User: What chemical problem does this site pose for a nanobody?

Model: The target, a MarR-type helix-turn-helix protein from Actinomycetes, offers a mostly helical surface where leucines, alanines and a tyrosine lie among charged groups. A binder must cover the greasy parts without burying charges unpaired. All complexes here are modeled, so structures and binding outcomes are predictions, not measurements.

User: Here are the sequences, each numbered sequentially, without an antibody scheme.

Target: MSSETPSIAHDGRHSKEAELRRQLGAEVRALQSATDAVDAATAERLGINRTDLHCLDVLTQRDSAAPSELAAALGLTTGSVTAMLDRLARLGYLTREPDPQDRRKSVVRATEETRRGAADLYGPLAEEGAALMARYSLPELELLVDFLRRNRELQERHAERLRERAG

Starting nanobody: QVQLQESGGGLVQSGGSLRLSCAASRNILIFHEMGWYRQAPGNQRELVASITDDGSTNYVDSVKGRFTISRDIAENTVYLQMNSLNPEDTAVYYCKGAADWGRFQLDYWGKGTQVTVSS

Predicted starting complex, target first:
Amino acid sequence: MSSETPSIAHDGRHSKEAELRRQLGAEVRALQSATDAVDAATAERLGINRTDLHCLDVLTQRDSAAPSELAAALGLTTGSVTAMLDRLARLGYLTREPDPQDRRKSVVRATEETRRGAADLYGPLAEEGAALMARYSLPELELLVDFLRRNRELQERHAERLRERAG
Amino acid sequence: QVQLQESGGGLVQSGGSLRLSCAASRNILIFHEMGWYRQAPGNQRELVASITDDGSTNYVDSVKGRFTISRDIAENTVYLQMNSLNPEDTAVYYCKGAADWGRFQLDYWGKGTQVTVSS
Repeated sequence: MSSETPSIAHDGRHSKEAELRRQLGAEVRALQSATDAVDAATAERLGINRTDLHCLDVLTQRDSAAPSELAAALGLTTGSVTAMLDRLARLGYLTREPDPQDRRKSVVRATEETRRGAADLYGPLAEEGAALMARYSLPELELLVDFLRRNRELQERHAERLRERAG
Repeated sequence: QVQLQESGGGLVQSGGSLRLSCAASRNILIFHEMGWYRQAPGNQRELVASITDDGSTNYVDSVKGRFTISRDIAENTVYLQMNSLNPEDTAVYYCKGAADWGRFQLDYWGKGTQVTVSS
């Protein structure tokens, strides 16, 4: 009927898009803060620091790792990794054994105490996360995966740029 | 918290068959992978078979063609059909589910069920 109505609809769509883009940015920021709070609480409960927590996380994902692999994953020097591994071993969170294929090297593994602690602290979150995903259709899940992957890649590229400038 | 319970183990003659079941107390879609492991006395626990969330399966060479892993999502159950059993298959069989959300890969293990194959 009226051509004036399309103009109003376009303004409302533009305003809604701007609002959603703002909300996405806010949720990304809020999620980062919430994840950091979970990490901090976890580290406190385990009596370790954040880098220690990341080390144990890597070990649960990889079954085991060499100290050099941990240094690379965590951005640490060889000396810092050695000190961290000594501390975590004393706490009972990991073990070190000689590498069967090269006895000058060692293989690091998370202990059963670490795995039980992870399950106790993160099990409820994993279960609730699975329930959360059931609310979405397949196309919606595909969109979420795509957005999260692109955002992760953006962050990784920026972190690399920052490390290169320090160098 | 999700719990896993194995059943179906027992004593069977060489060449026989058994079907192991692993019932989960909650929706198994929490797991991106489920599997069966076994441990004979004096040995490390070893993977036998696994099934990923997309339905893909993997088997250790010694059981290929004899064992089949499958799942029933509606019943929250994973199965291991074991055919042509031999004494080397004697072990405690464990069900495992692996989940990720946030930090840590979380592993959930059943208590195990004994399989004994007599010659």

How do they meet?

Model: In the binder's CDR3, W101, F104 and L106 cover nonpolar patches, while R103 pairs with target D39 and D57. Framework V2 and CDR1 residues R26 and I30 gather around target E127. Each step is compared with the incumbent, the best design so far.

User: What do L106->S, D107->E and Y108->F do in CDR3?

Model: The variant is predicted to bind worse. L106 rests against target A118 and Y122, whereas serine hydrogen-bonds to the backbone of Y122 and G123. E107 and F108 only graze the target. Lost nonpolar cover may be the cost, though no swap is isolated.

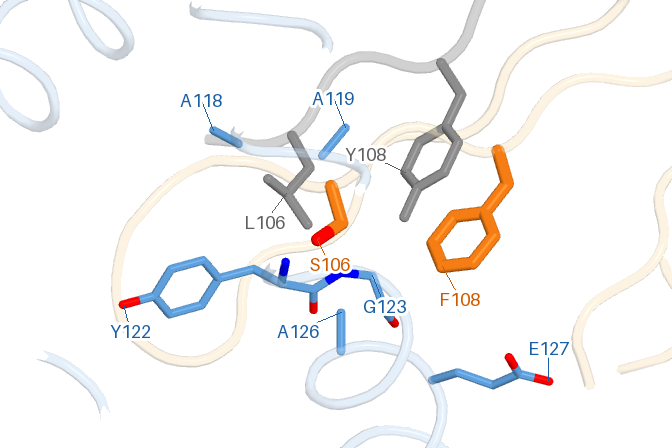
L106->S and Y108->F near target A118, Y122 and G123, with old side chains gray, new ones orange and target residues blue. Dashes in these pictures mark polar contacts in a single prediction; the text follows the consensus of the predictions, so the two can differ.

User: And I30->Y, W101->V and F104->M?

Model: They come out far behind in the prediction, with no reliable placement of the binder. All three original side chains make nonpolar contacts, so removing two aromatic rings plausibly takes away too much support.

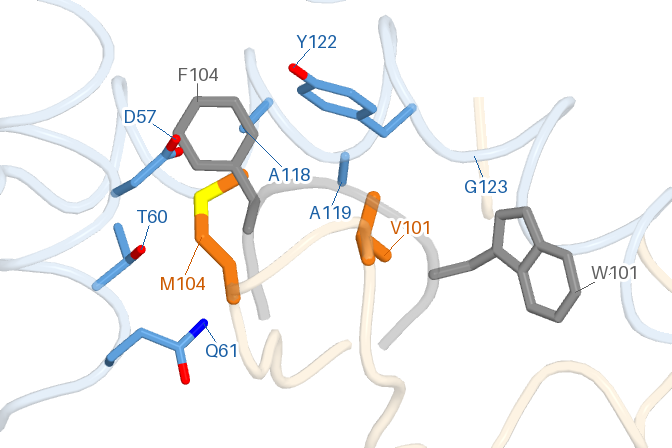
F104->M and W101->V with target D57, T60 and Y122.

User: What about Q105->V?

Model: Predicted binding is essentially unchanged. Valine still touches target Q61 and adds contact with T60. The hydrogen bond to T60 uses the binder's backbone, so it needs no glutamine.

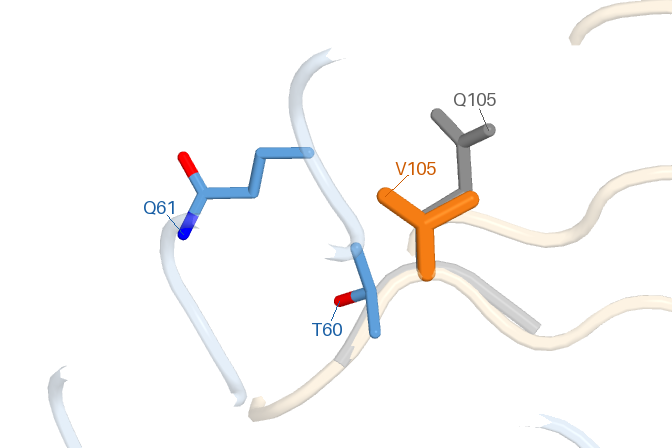
Q105->V beside target T60 and Q61.

User: How does Y108->I fare?

Model: It is predicted to bind worse. Tyrosine brushes target G123 and E127, while isoleucine settles against A119. Binder V2 leaves target E127, and binder F104 loses its backbone bond to target D57, suggesting that the ring helps position other residues.

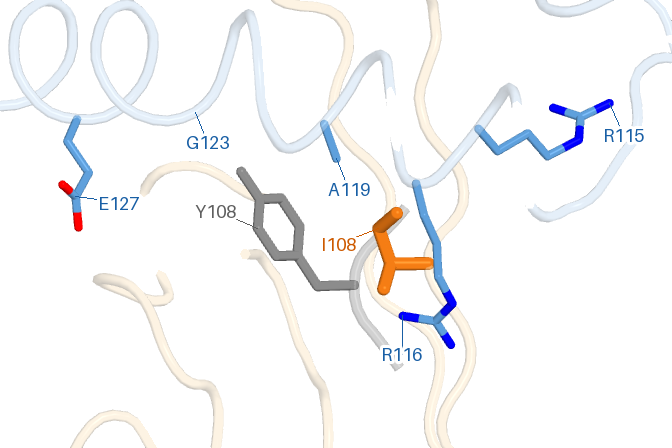
Y108->I with target A119, G123 and E127.

User: Take A98->L, Q105->G and D107->Y, all in CDR3.

Model: The prediction puts them level with the incumbent. G105 keeps the backbone bond to target T60, and Y107 leans on target R115, which aspartate only grazes. Position 98 makes no lasting contact either way.

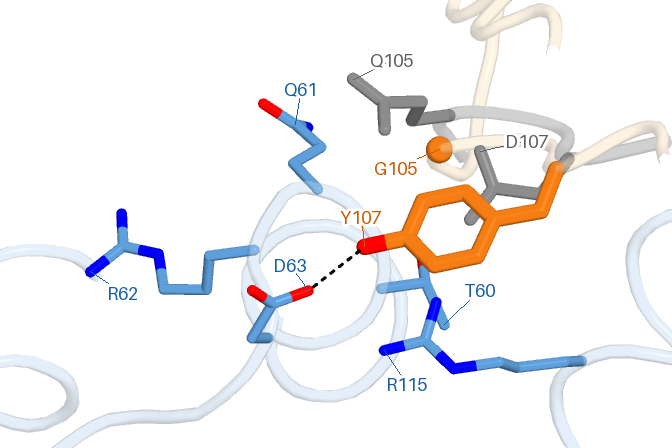
Q105->G and D107->Y near target T60, Q61 and R115.

User: What happens with G102->Q?

Model: This one is predicted to bind better and becomes the incumbent. Glycine makes no stable contact, whereas glutamine reaches target T35 and L125, probably filling unused space. Binder Q105 also gains contact with target T60.

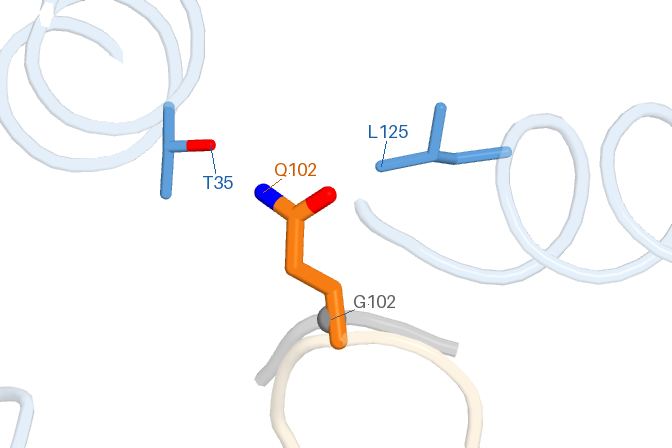
G102->Q beside target T35 and L125.

User: And F104->H, Q105->S and L106->R?

Model: Predicted binding is far worse, and the model finds no convincing arrangement. F104 normally nestles among target L53, L56, D57, T60, A118 and Y122, with binder L106 alongside. Polar and charged replacements likely suit this largely greasy pocket poorly.

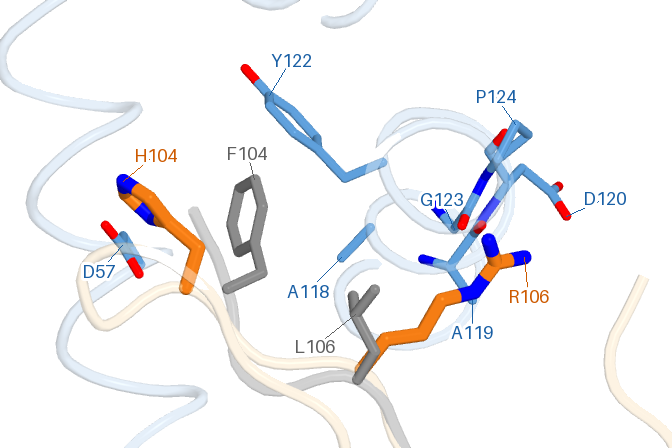
F104->H and L106->R near target D57, A118 and Y122, with the variant laid onto the earlier design's pose.

User: What about F104->Y alone?

Model: It falls far behind in the prediction, without a trustworthy pose. The only addition is a hydroxyl, so the pocket by target L53 and L56 may lack room or a bonding partner for it.

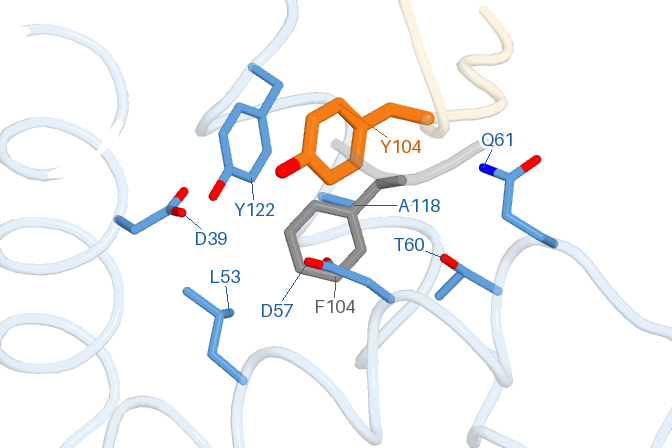
F104->Y among target L53, D57, T60 and Y122.

User: How about D107->E?

Model: The two are predicted to bind about equally. In the incumbent, D107 forms a salt bridge with target R115. The longer glutamate keeps it and adds some contact, without evident benefit.

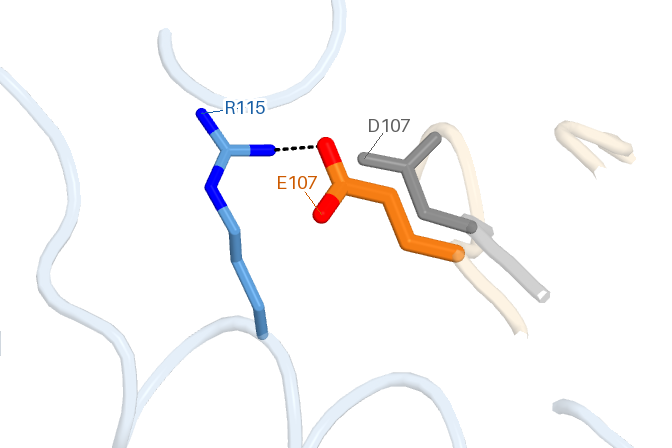
D107->E beside target R115.

User: And Y108->L?

Model: It is predicted to bind far worse. Leucine lies against target R116, away from G123 and E127. Binder V2 loses target E127, and binder I30 loses target A126. As with isoleucine, removing the ring seems to shift this edge of the interface.

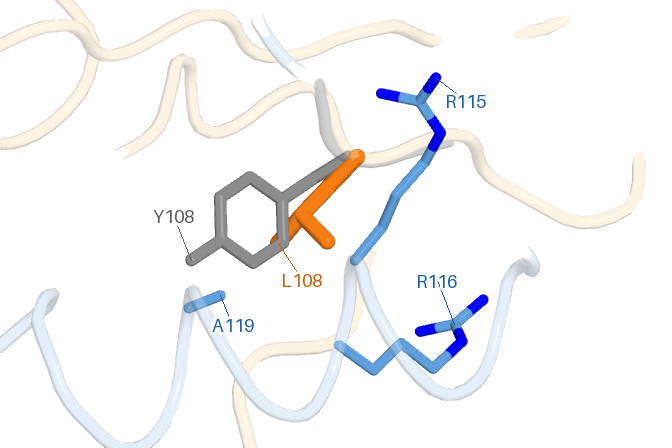
Y108->L near target R115, R116 and A119, with the old binder laid onto the new pose.

User: What comes of R26->D, A98->K and Q105->V?

Model: Together they come out ahead in the prediction, and all three carry forward. Position 26 gives up its salt bridge to target E127, which now hydrogen-bonds with binder Y108. V105 touches target T60 and Q61, K98 has no persistent contact, and binder Q102 slips off target L125. These contacts don't clearly explain the gain.

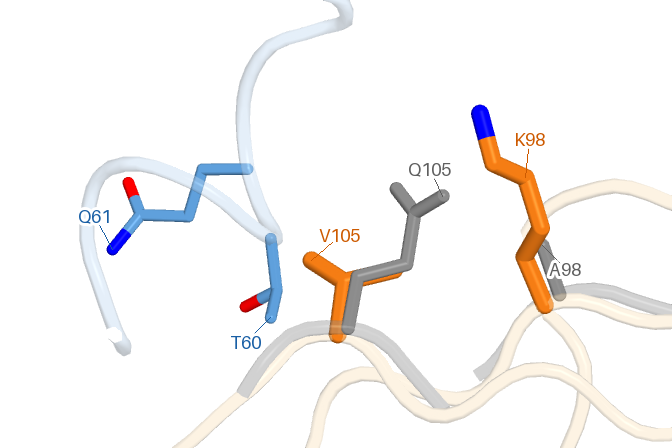
Q105->V and A98->K, with target T60 and Q61.

User: What does R103->T do?

Model: It leaves predicted binding about the same. The salt bridges to target D39 and D57 disappear, but threonine hydrogen-bonds to D39 and still touches D57 and Y122. A neutral polar group apparently suffices.

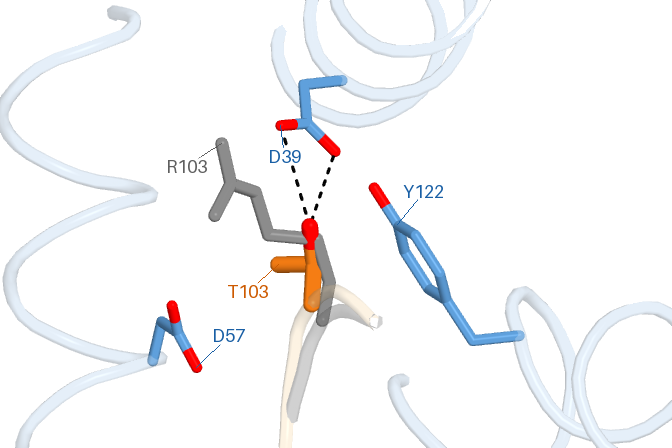
R103->T with target D39, D57 and Y122.

User: And W101->Q, R103->W and V105->L?

Model: That combination lands far behind in the prediction, with no dependable complex. Glutamine may poorly replace the ring covering target L125, A126, G129 and M133, and tryptophan may crowd the acids beside binder position 103. The effects can't be separated.

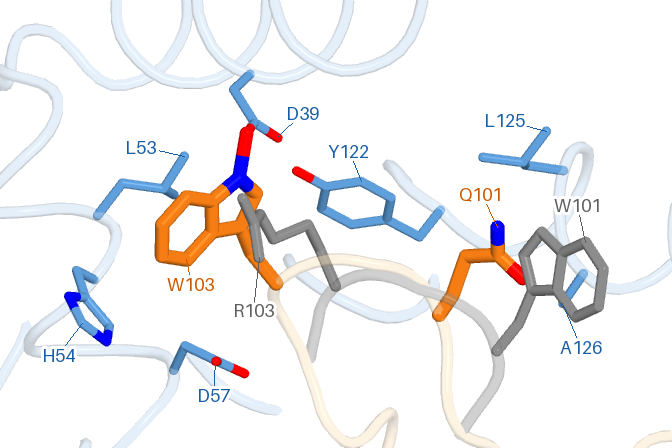
R103->W and W101->Q near target D39, D57, L125 and A126.

User: How do R103->N, F104->E and V105->A fare?

Model: They are predicted to bind far worse, and the binder's placement is uncertain. A likely contributor is glutamate, which would bring negative charge into the phenylalanine's pocket beside target D57 just as the arginine's positive charge is removed.

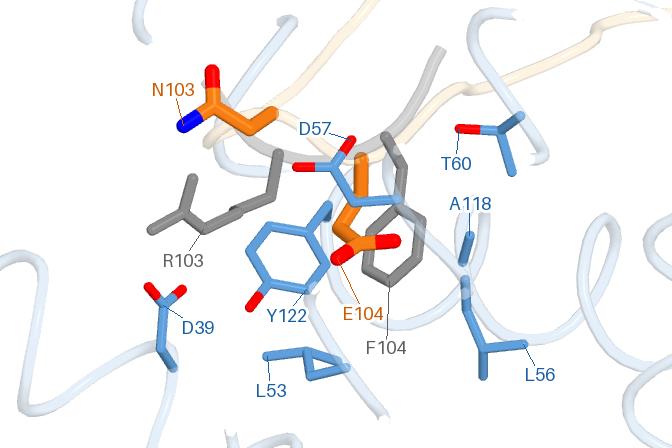
F104->E and R103->N near target D39, L53 and D57, with the variant laid onto the earlier design's pose.

User: What about I30->F, R103->Y and F104->R?

Model: The prediction places them far behind. R104 takes over the salt bridges to target D39 and D57 but abandons L53, L56 and A118, while Y103 makes a backbone bond to target Q61. F30 misses target A130, and binder V105 and D107 lose their polar links. Charge pairing seemingly cannot replace a filled pocket.

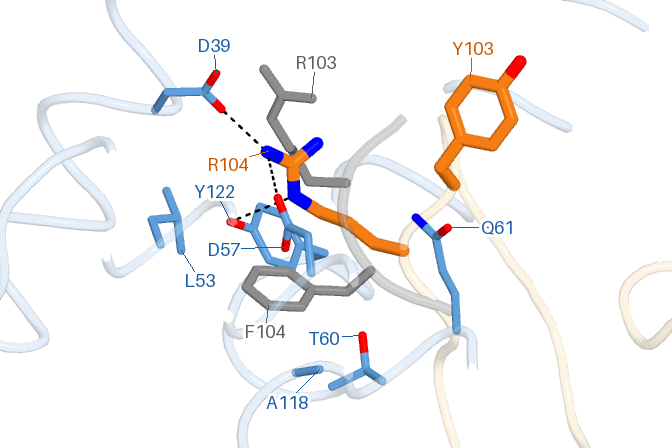
F104->R and R103->Y with target D39, L53, D57 and Q61.

User: And D26->R, I30->F and E33->L in CDR1?

Model: Predicted binding holds about level. R26 regains target E127, while binder Y108 loses its bond there and binder R103 loses its salt bridge to target D57. F30 covers target A126 and E127 but not A130, and L33 makes no regular contact. Gains and losses may cancel.

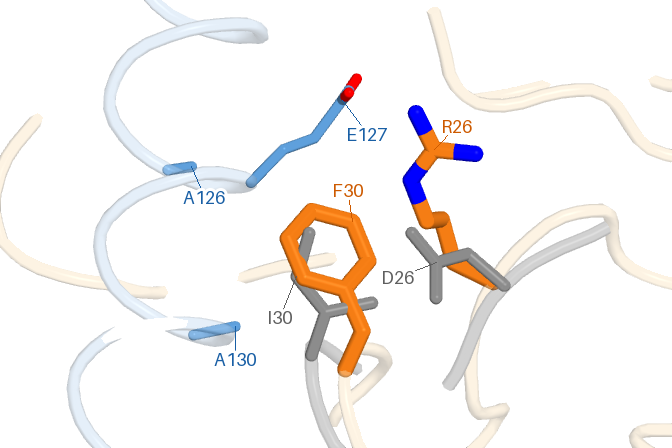
I30->F and D26->R near target A126, E127 and A130.

User: What do I30->F, H32->F and W101->F give?

Model: A design predicted to bind better, which becomes the incumbent. F30 touches target A126, E127 and A130, as isoleucine does, and F101 covers tryptophan's patch from target L125 to M133. Position 32 has no consistent contact. Phenylalanines may fit this helix more snugly, but unchanged partners leave the cause open.

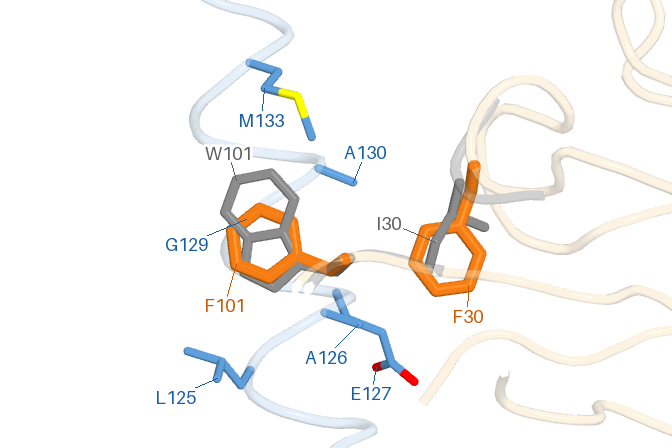
W101->F and I30->F along target L125, A126, A130 and M133.

User: And F104->G?

Model: It comes out far behind in the prediction. Glycine vacates the pocket, and neighboring binder V105 loses target Q61 and its bond to T60. The ring appears to anchor the loop.

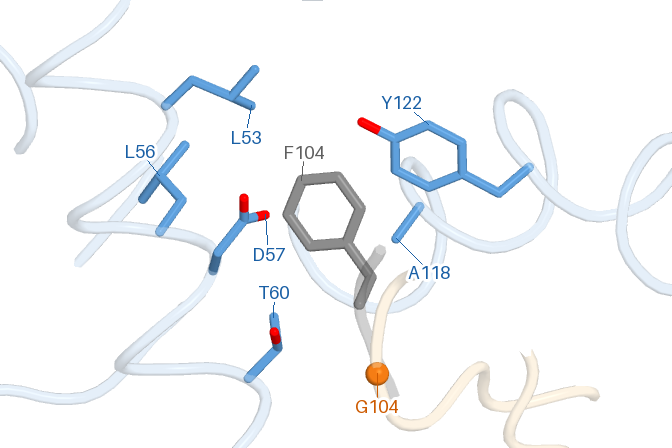
F104->G among target L53, L56, A118 and Y122.

User: Which design is best overall?

Model: The one carrying R26->D, I30->F, H32->F, A98->K, W101->F, G102->Q and Q105->V. It is predicted to bind far better than the start, with a confidently modeled interface.

Final nanobody: QVQLQESGGGLVQSGGSLRLSCAASDNILFFFEMGWYRQAPGNQRELVASITDDGSTNYVDSVKGRFTISRDIAENTVYLQMNSLNPEDTAVYYCKGKADFQRFVLDYWGKGTQVTVSS

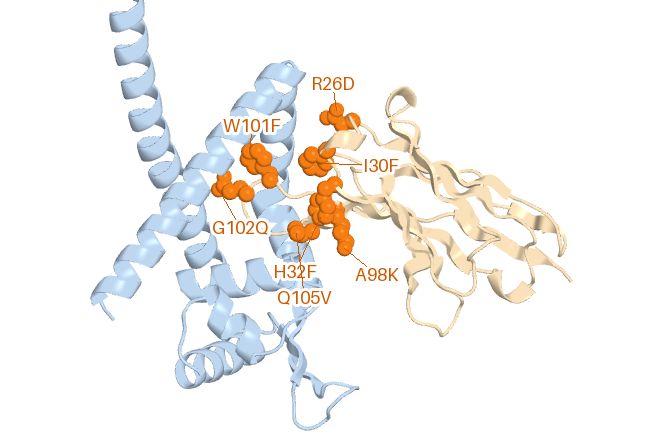
The final complex, with target pale blue, binder pale orange and side chains that differ from the start as orange spheres.

User: So what does this target want from a binder?

Model: Above all, the predictions favor phenylalanine at binder 104, in the pocket lined by target L53, L56, A118 and Y122, with L106 beside it. They favor an aromatic at 101 and a hydrophobic residue at 30 along the target's L125 to M133 stretch, glutamine over glycine at 102, and tyrosine at 108 near target E127. Binder 103 can be arginine or threonine facing target D39, 105 contributes mainly through its backbone, and 107 accepts either acid opposite target R115.

They disfavor adding a hydroxyl at 104 or emptying its pocket, and putting isoleucine or leucine at 108. Charge at 104 and polar residues at 101 or 106 also look risky, though these appear only in combined swaps.